Designing a minibinder against the molybdenum-pterin-binding protein MopA

The target is bacterial MopA, or possibly one domain of it: MKTSARNHFAGEVSGIKSGAVNDEVTLKVGDATLVAIVTQDSTKALGLATGSKAFALIKASSVIVMVDADPAKISARNVLTGTVKAVKAGAVNTEVTITAGKLEIAAIITNESATRLGLAAGKPASAVVKASSVIIAVD

The starting binder is: SDYTLEIFTAGGKKIVIPPEQFSDLDSLLAKVPEDQPATLRVRERDGRSMTMAFLSGAEMKDFIDDEFQ

All structures and outcomes here are computed predictions, not measurements.

The first variant, Phe63Ala + Asp66Gln, alters the binder's second helix, where Phe63 rests against the target's Met1 and Leu57, and Asp66 forms a salt bridge with target Lys59. It ranks far worse, so the starting design remains the running best, on which each variant builds until another outranks it. No reliable complex emerges. Losing hydrophobic bulk and a charge pair together may be too much.

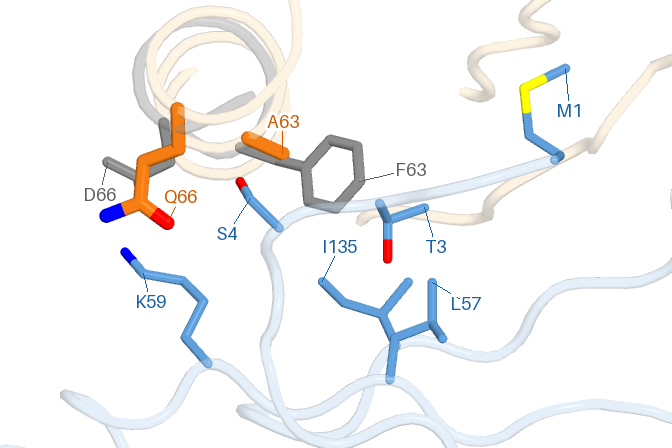
Asp66Gln and Phe63Ala near target Met1, Leu57 and Lys59, with old side chains gray, new ones orange and target residues blue. Here and below, any dashes link polar atoms that lie close in one sampled model; the text goes by what most predictions agree on, which may be fewer bonds.

In Glu44Asp + Glu67Lys, the binder's Glu44, on the third strand, starts out hydrogen-bonded to the backbone of target Met1. Glu67, on the second helix, lies against target Thr3 and hydrogen-bonds to Ser4 and Ala5. The pair probably ranks worse. Neither replacement holds a contact, although binder Phe63 and Asp66 pick up target Arg6. Lysine cannot accept hydrogen bonds as glutamate does, which may matter here.

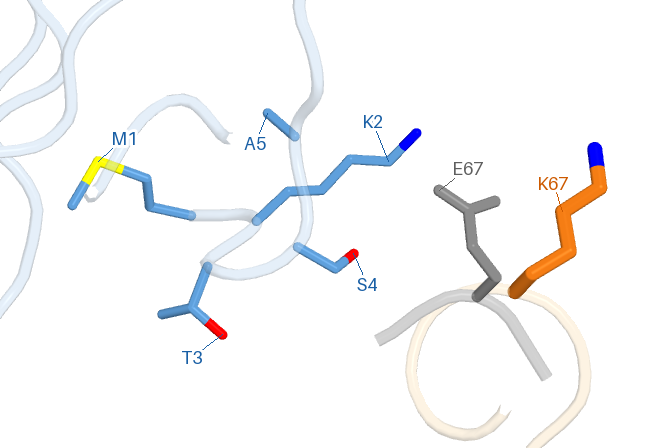
Glu67Lys beside target residues Met1 to Ala5.

Thr51Leu + Leu55Tyr involves the binder's fourth strand and the following loop. Thr51 touches target Leu46 and pairs its backbone with Val138, while Leu55 nestles against target Ile37, Val38 and Ser132. The changes are computed to be strongly unfavorable. The binder finds no convincing placement, perhaps because larger side chains crowd the paired strands.

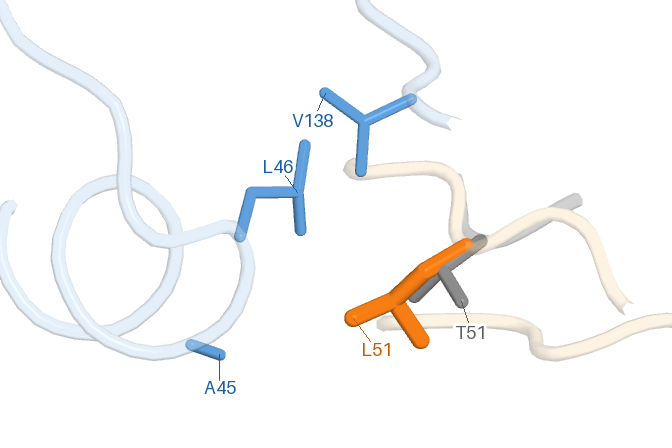
Thr51Leu with target Ala45, Leu46 and Val138.

Glu67His + Phe68Val replaces the glutamate bonded to target Ser4 and Ala5, along with a loop residue that grazes target Met1. This variant is predicted to bind more weakly. His67 leans on Met1 without those hydrogen bonds, a plausible cause, and Val68 makes no lasting contact.

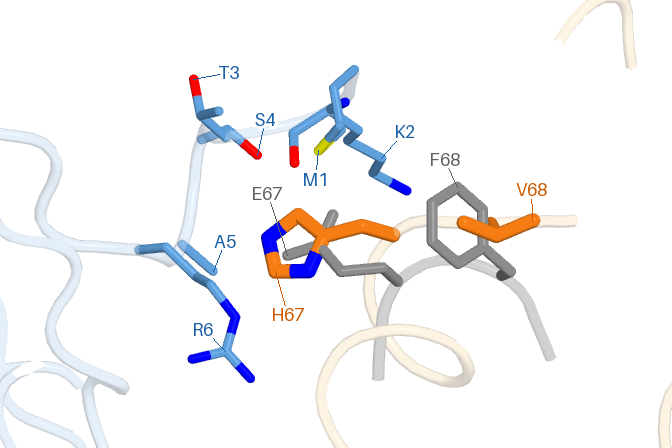
Glu67His and Phe68Val near target residues Met1 to Arg6.

Glu44Lys + Glu67Gln returns to the glutamates that bond to target Met1 and to Ser4 and Ala5, respectively. The ranking hardly moves, and the running best stays. Lys44 is disengaged, but Gln67 touches target Thr3 and hydrogen-bonds to Lys2 and Ser4. This suggests that the Glu44 bond is dispensable and that hydrogen bonding matters more than charge at binder position 67.

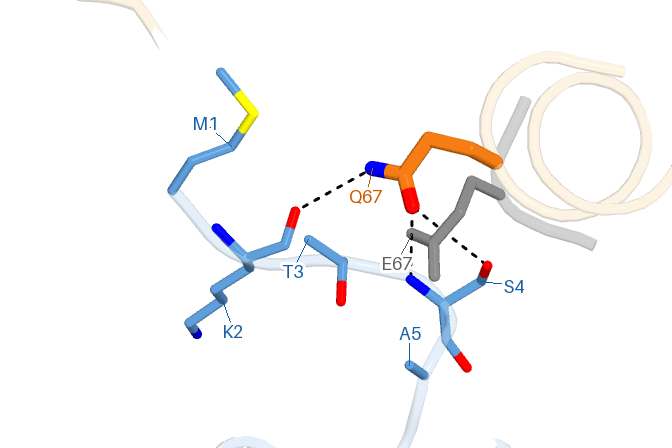
Glu67Gln alongside target residues Met1 to Ala5.

Both changes in Thr51Phe + Phe54Tyr fall on the fourth strand, where Thr51 meets target Leu46 and Val138, and Phe54 covers target Ile135. They are predicted to destabilize the complex severely. No dependable pose remains. A ring may be too bulky at position 51, or the added hydroxyl may suit a hydrophobic contact poorly.

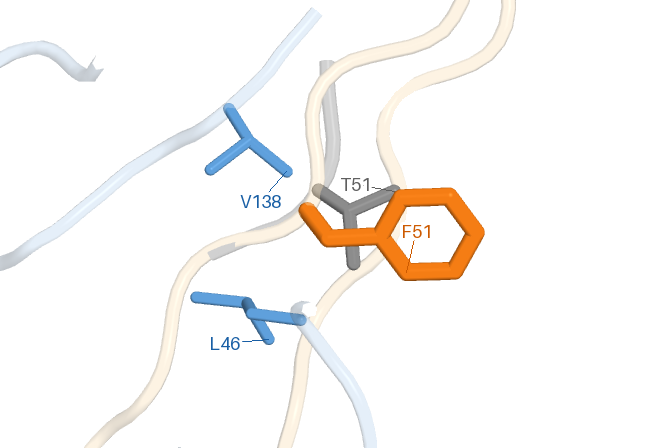
Thr51Phe next to target Leu46 and Val138.

Glu44Gly + Leu55Met removes the side chain bonded to target Met1 and swaps the leucine lying against target Ile37, Val38 and Ser132. The result ranks worse. Gly44 has no steady partner, while Met55 keeps Ile37 and Val38 but trades Ser132 for target Thr39. Methionine may fit less snugly than branched leucine, or glycine may loosen the strand.

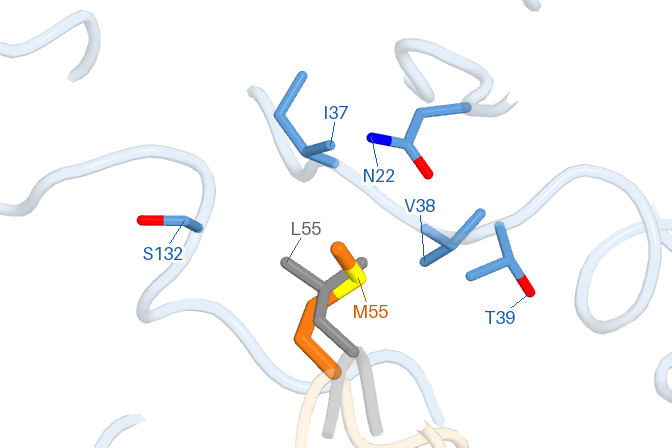
Leu55Met among target Ile37, Val38, Thr39 and Ser132.

Glu59Gln + Phe63Val alters the second helix, where binder Glu59 only brushes target Ser132 and Phe63 contacts target Met1 and Leu57. This variant is predicted to bind more tightly and becomes the running best. Gln59 hydrogen-bonds to the Ser132 backbone and lies against target Ile135. Val63 just reaches Ile135, and binder Met52 loses target Leu57. An amide can donate a hydrogen bond where a carboxylate cannot, which may explain the gain, although the smaller valine could also contribute.

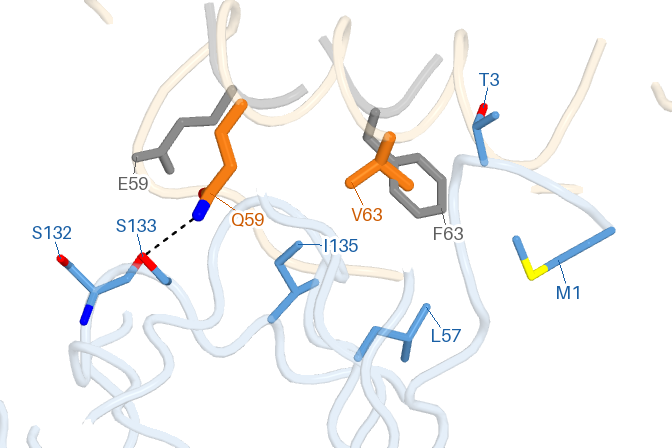
Phe63Val and Glu59Gln near target Met1, Leu57, Ser132 and Ile135.

Gln59His + Glu67Gln replaces the new partner of target Ser132 and Ile135, and a glutamate that now only skims target Lys2, Ser4 and Ala5. It ranks far worse. His59 touches target Ser133 and Ile135 without the hydrogen bond, Gln67 bonds to Ala5, and binder Asp66 loses target Ser4 and Lys59. Since Gln67 is tolerated earlier, the rigid histidine may be shifting the helix.

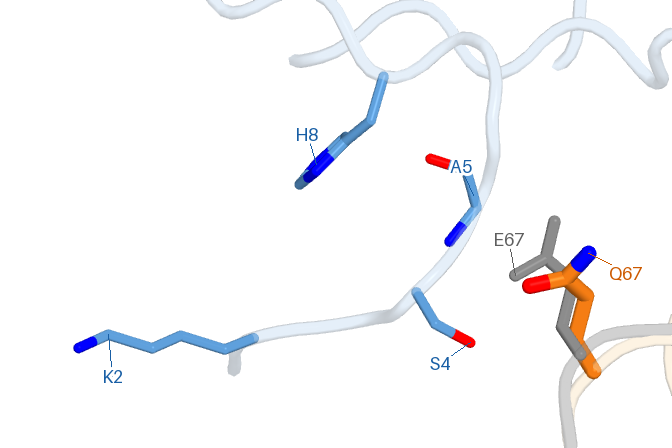
Glu67Gln near target Lys2, Ser4, Ala5 and His8.

In Leu55Tyr + Val63Thr, the outgoing leucine sits against target Ile37, Val38 and Ser132, and the valine grazes Ile135. These changes are expected to hurt. Tyr55 keeps Ile37 and hydrogen-bonds to target Asn22 but gives up Val38 and Ser132, while binder residues 63, 66 and 67 engage target Arg6. The new polar contacts apparently fail to replace leucine's fit.

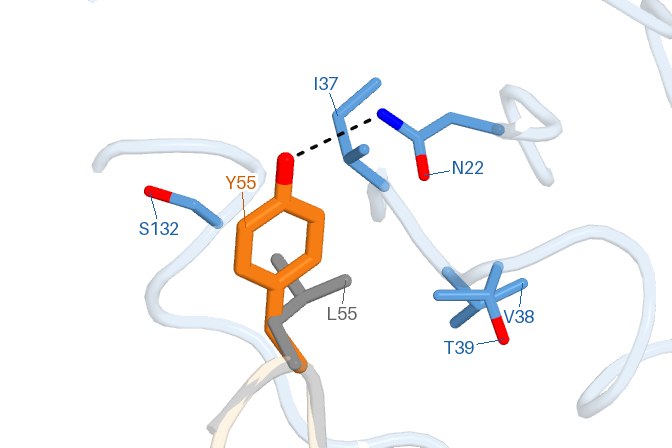
Leu55Tyr with target Asn22, Ile37, Val38 and Ser132.

Ser49Thr + Leu55Lys changes a fourth-strand serine that brushes target Asp139, plus the leucine on target Ile37, Val38 and Ser132. Weaker binding is predicted. Thr49 remains peripheral, and Lys55 bonds to the Ser132 backbone but leaves Ile37 and Val38. Uncovering that hydrophobic patch is the likely cost.

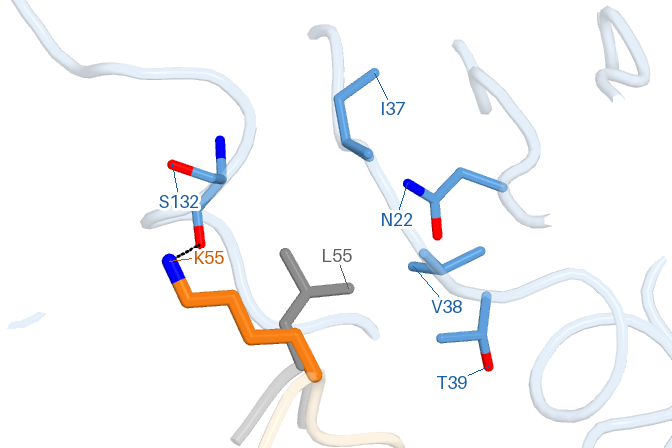
Leu55Lys near target Ile37, Val38 and Ser132.

Ala53Gly + Leu55Glu pairs another change to that leucine with one in the fourth strand, where Ala53 touches target Leu46 and makes backbone hydrogen bonds with Ile136. The variant ranks far worse and has no trustworthy pose. Glycine may weaken the strand pairing, while glutamate would bring a charge to a hydrophobic patch.

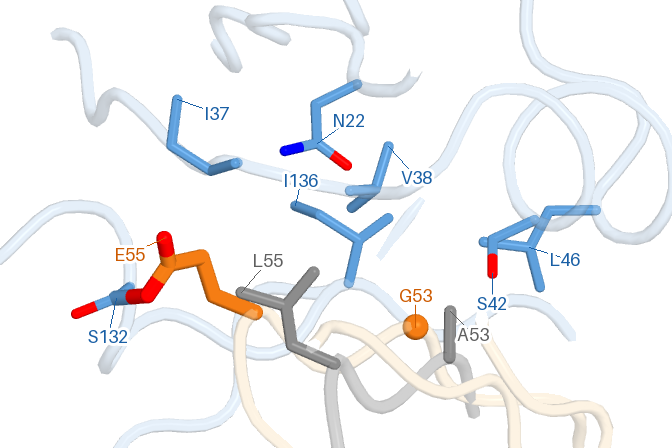
Ala53Gly and Leu55Glu with target Ile37, Val38, Leu46 and Ile136.

Gln59Arg + Asp66Leu replaces the binder's contacts with target Ser132 and Ile135 at position 59, and with target Ser4 and Lys59 at position 66. The combination is computed to be highly unfavorable. No clear binding mode survives. Arginine may be too large, and leucine offers the target lysine no polar partner.

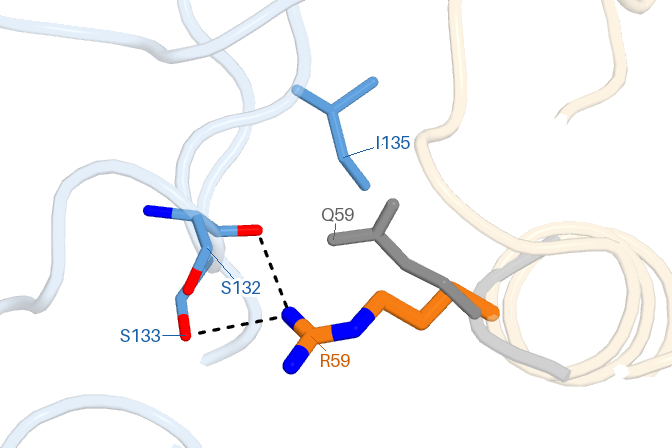
Gln59Arg beside target Ser132, Ser133 and Ile135.

Lys13Glu + Thr39Arg changes the binder's second and third strands. Lys13 has no steady target contact, and binder Thr39 barely reaches Ser42 and Leu46 on a target helix. This variant ranks far better and takes over as the running best. Arg39 hydrogen-bonds to Ser42 and lies along Ser42, Ala45 and Leu46. Its long chain and polar tip probably bridge a gap that threonine cannot. Glu13 stays off the interface, though an indirect contribution is possible.

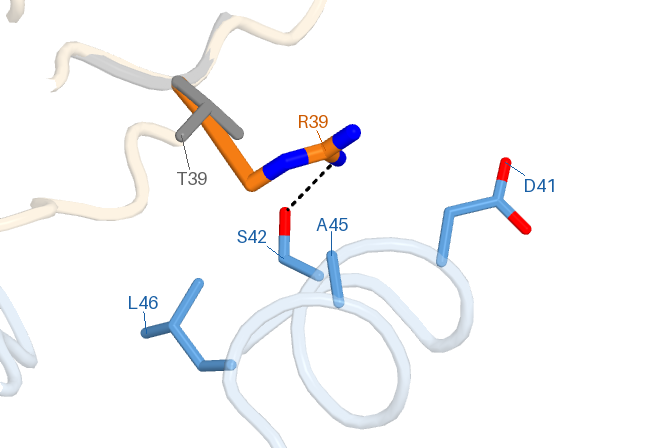
Thr39Arg against target Asp41, Ser42, Ala45 and Leu46.

Gln59Ser + Asp66Gln replaces the glutamine bonded to target Ser132 and the aspartate paired with target Lys59. It ranks about the same and is not kept. Ser59 makes no lasting contact, Gln66 only brushes the lysine, and binder Glu67 no longer rests on target Ser4. The contacts do not explain this tolerance, but neither the Ser132 bond nor the salt bridge seems essential in this design.

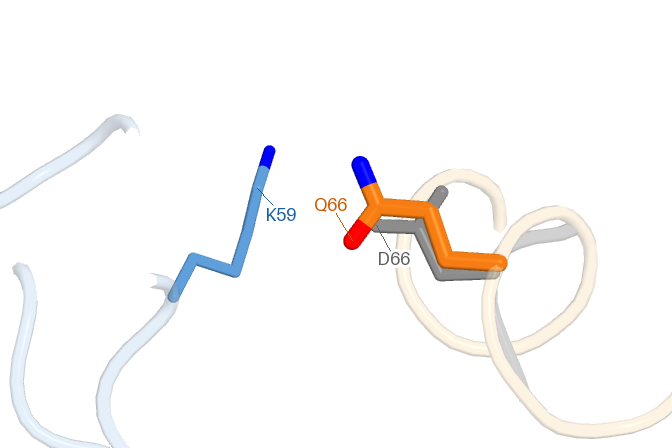
Asp66Gln facing target Lys59.

Phe54Tyr + Asp66Phe alters the ring on target Ile135 and the salt bridge to target Lys59. It is predicted to bind much more weakly. Tyr54 leaves Ile135 and grazes target Thr39 and Ser42, while Phe66 leans on the lysine. Binder Arg39 loses Leu46 and its bond to Ser42, and Glu67 loses its bond to the Ser4 backbone, suggesting that the whole binder has shifted.

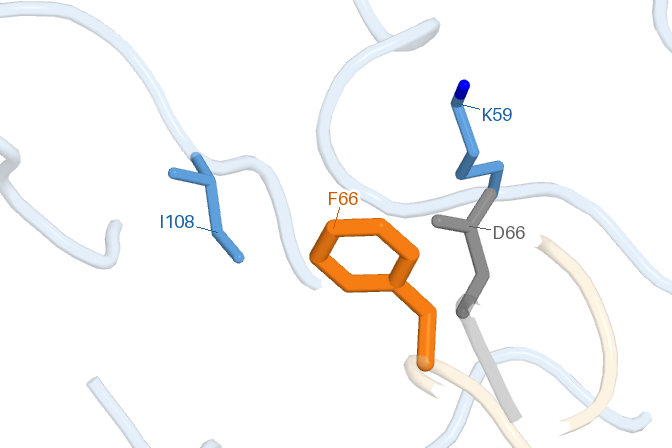
Asp66Phe near target Lys59 and Ile108, with the old binder overlaid on the new pose.

Gln59Ala + Glu67Phe removes the side chains that hydrogen-bond to target Ser132 and to Ser4 and Ala5. The changes are expected to hurt. Ala59 loses touch with the target, Phe67 keeps only a backbone bond to Ser4, and binder Met50 gains target Phe55. Because serine is tolerated at position 59, losing Glu67's hydrogen bonds is the likelier cause.

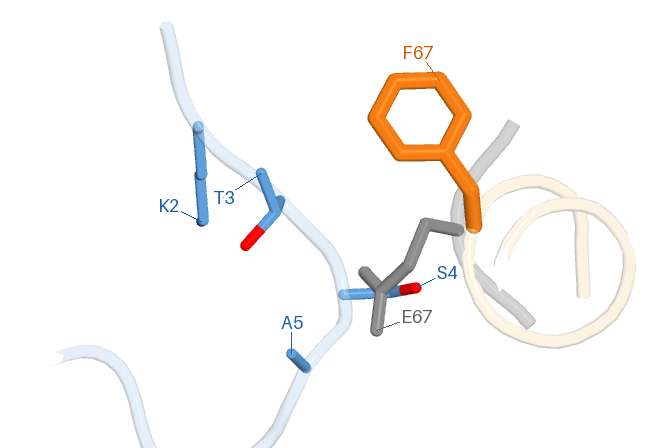
Glu67Phe beside target residues Lys2 to Ala5.

The best design overall carries Lys13Glu + Thr39Arg + Glu59Gln + Phe63Val and ranks far better than the start, with a confidently predicted interface: SDYTLEIFTAGGEKIVIPPEQFSDLDSLLAKVPEDQPARLRVRERDGRSMTMAFLSGAQMKDVIDDEFQ

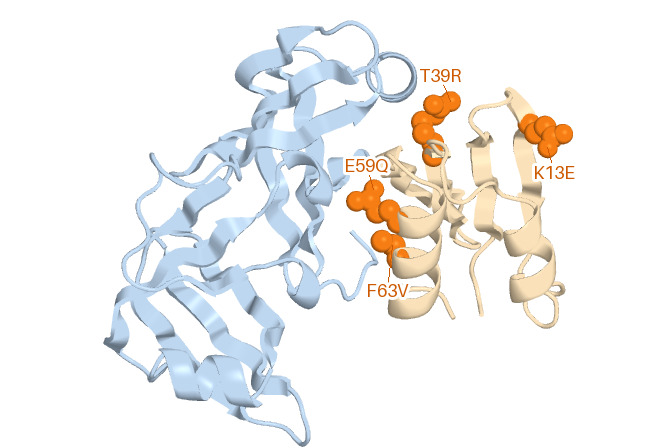
The final complex, with the target pale blue, the binder pale orange and side chains that differ from the start as orange spheres.

The predictions favor a binder whose fourth strand pairs with target Ile136 and Val138 through Ala53 and Thr51, with binder Met50, Met52 and Phe54 covering target Ala137 and Ile135. They favor leucine at binder position 55 against target Ile37 and Val38, and arginine at position 39 along target Ser42, Ala45 and Leu46. On the binder's second helix, they favor glutamine at 59, where serine is also tolerated, valine at 63, and a hydrogen-bond acceptor such as glutamate at 67 for target Ser4 and Ala5. Binder Asp62 and Asp66 pair with target Lys59, though glutamine can serve at 66.

Since every change comes with a partner, the warnings are tentative. The predictions disfavor bulk at binder position 51, glycine at 53, tyrosine at 54, every replacement tried at 55, histidine or arginine at 59, hydrophobic residues at 66, and lysine or a ring at 67.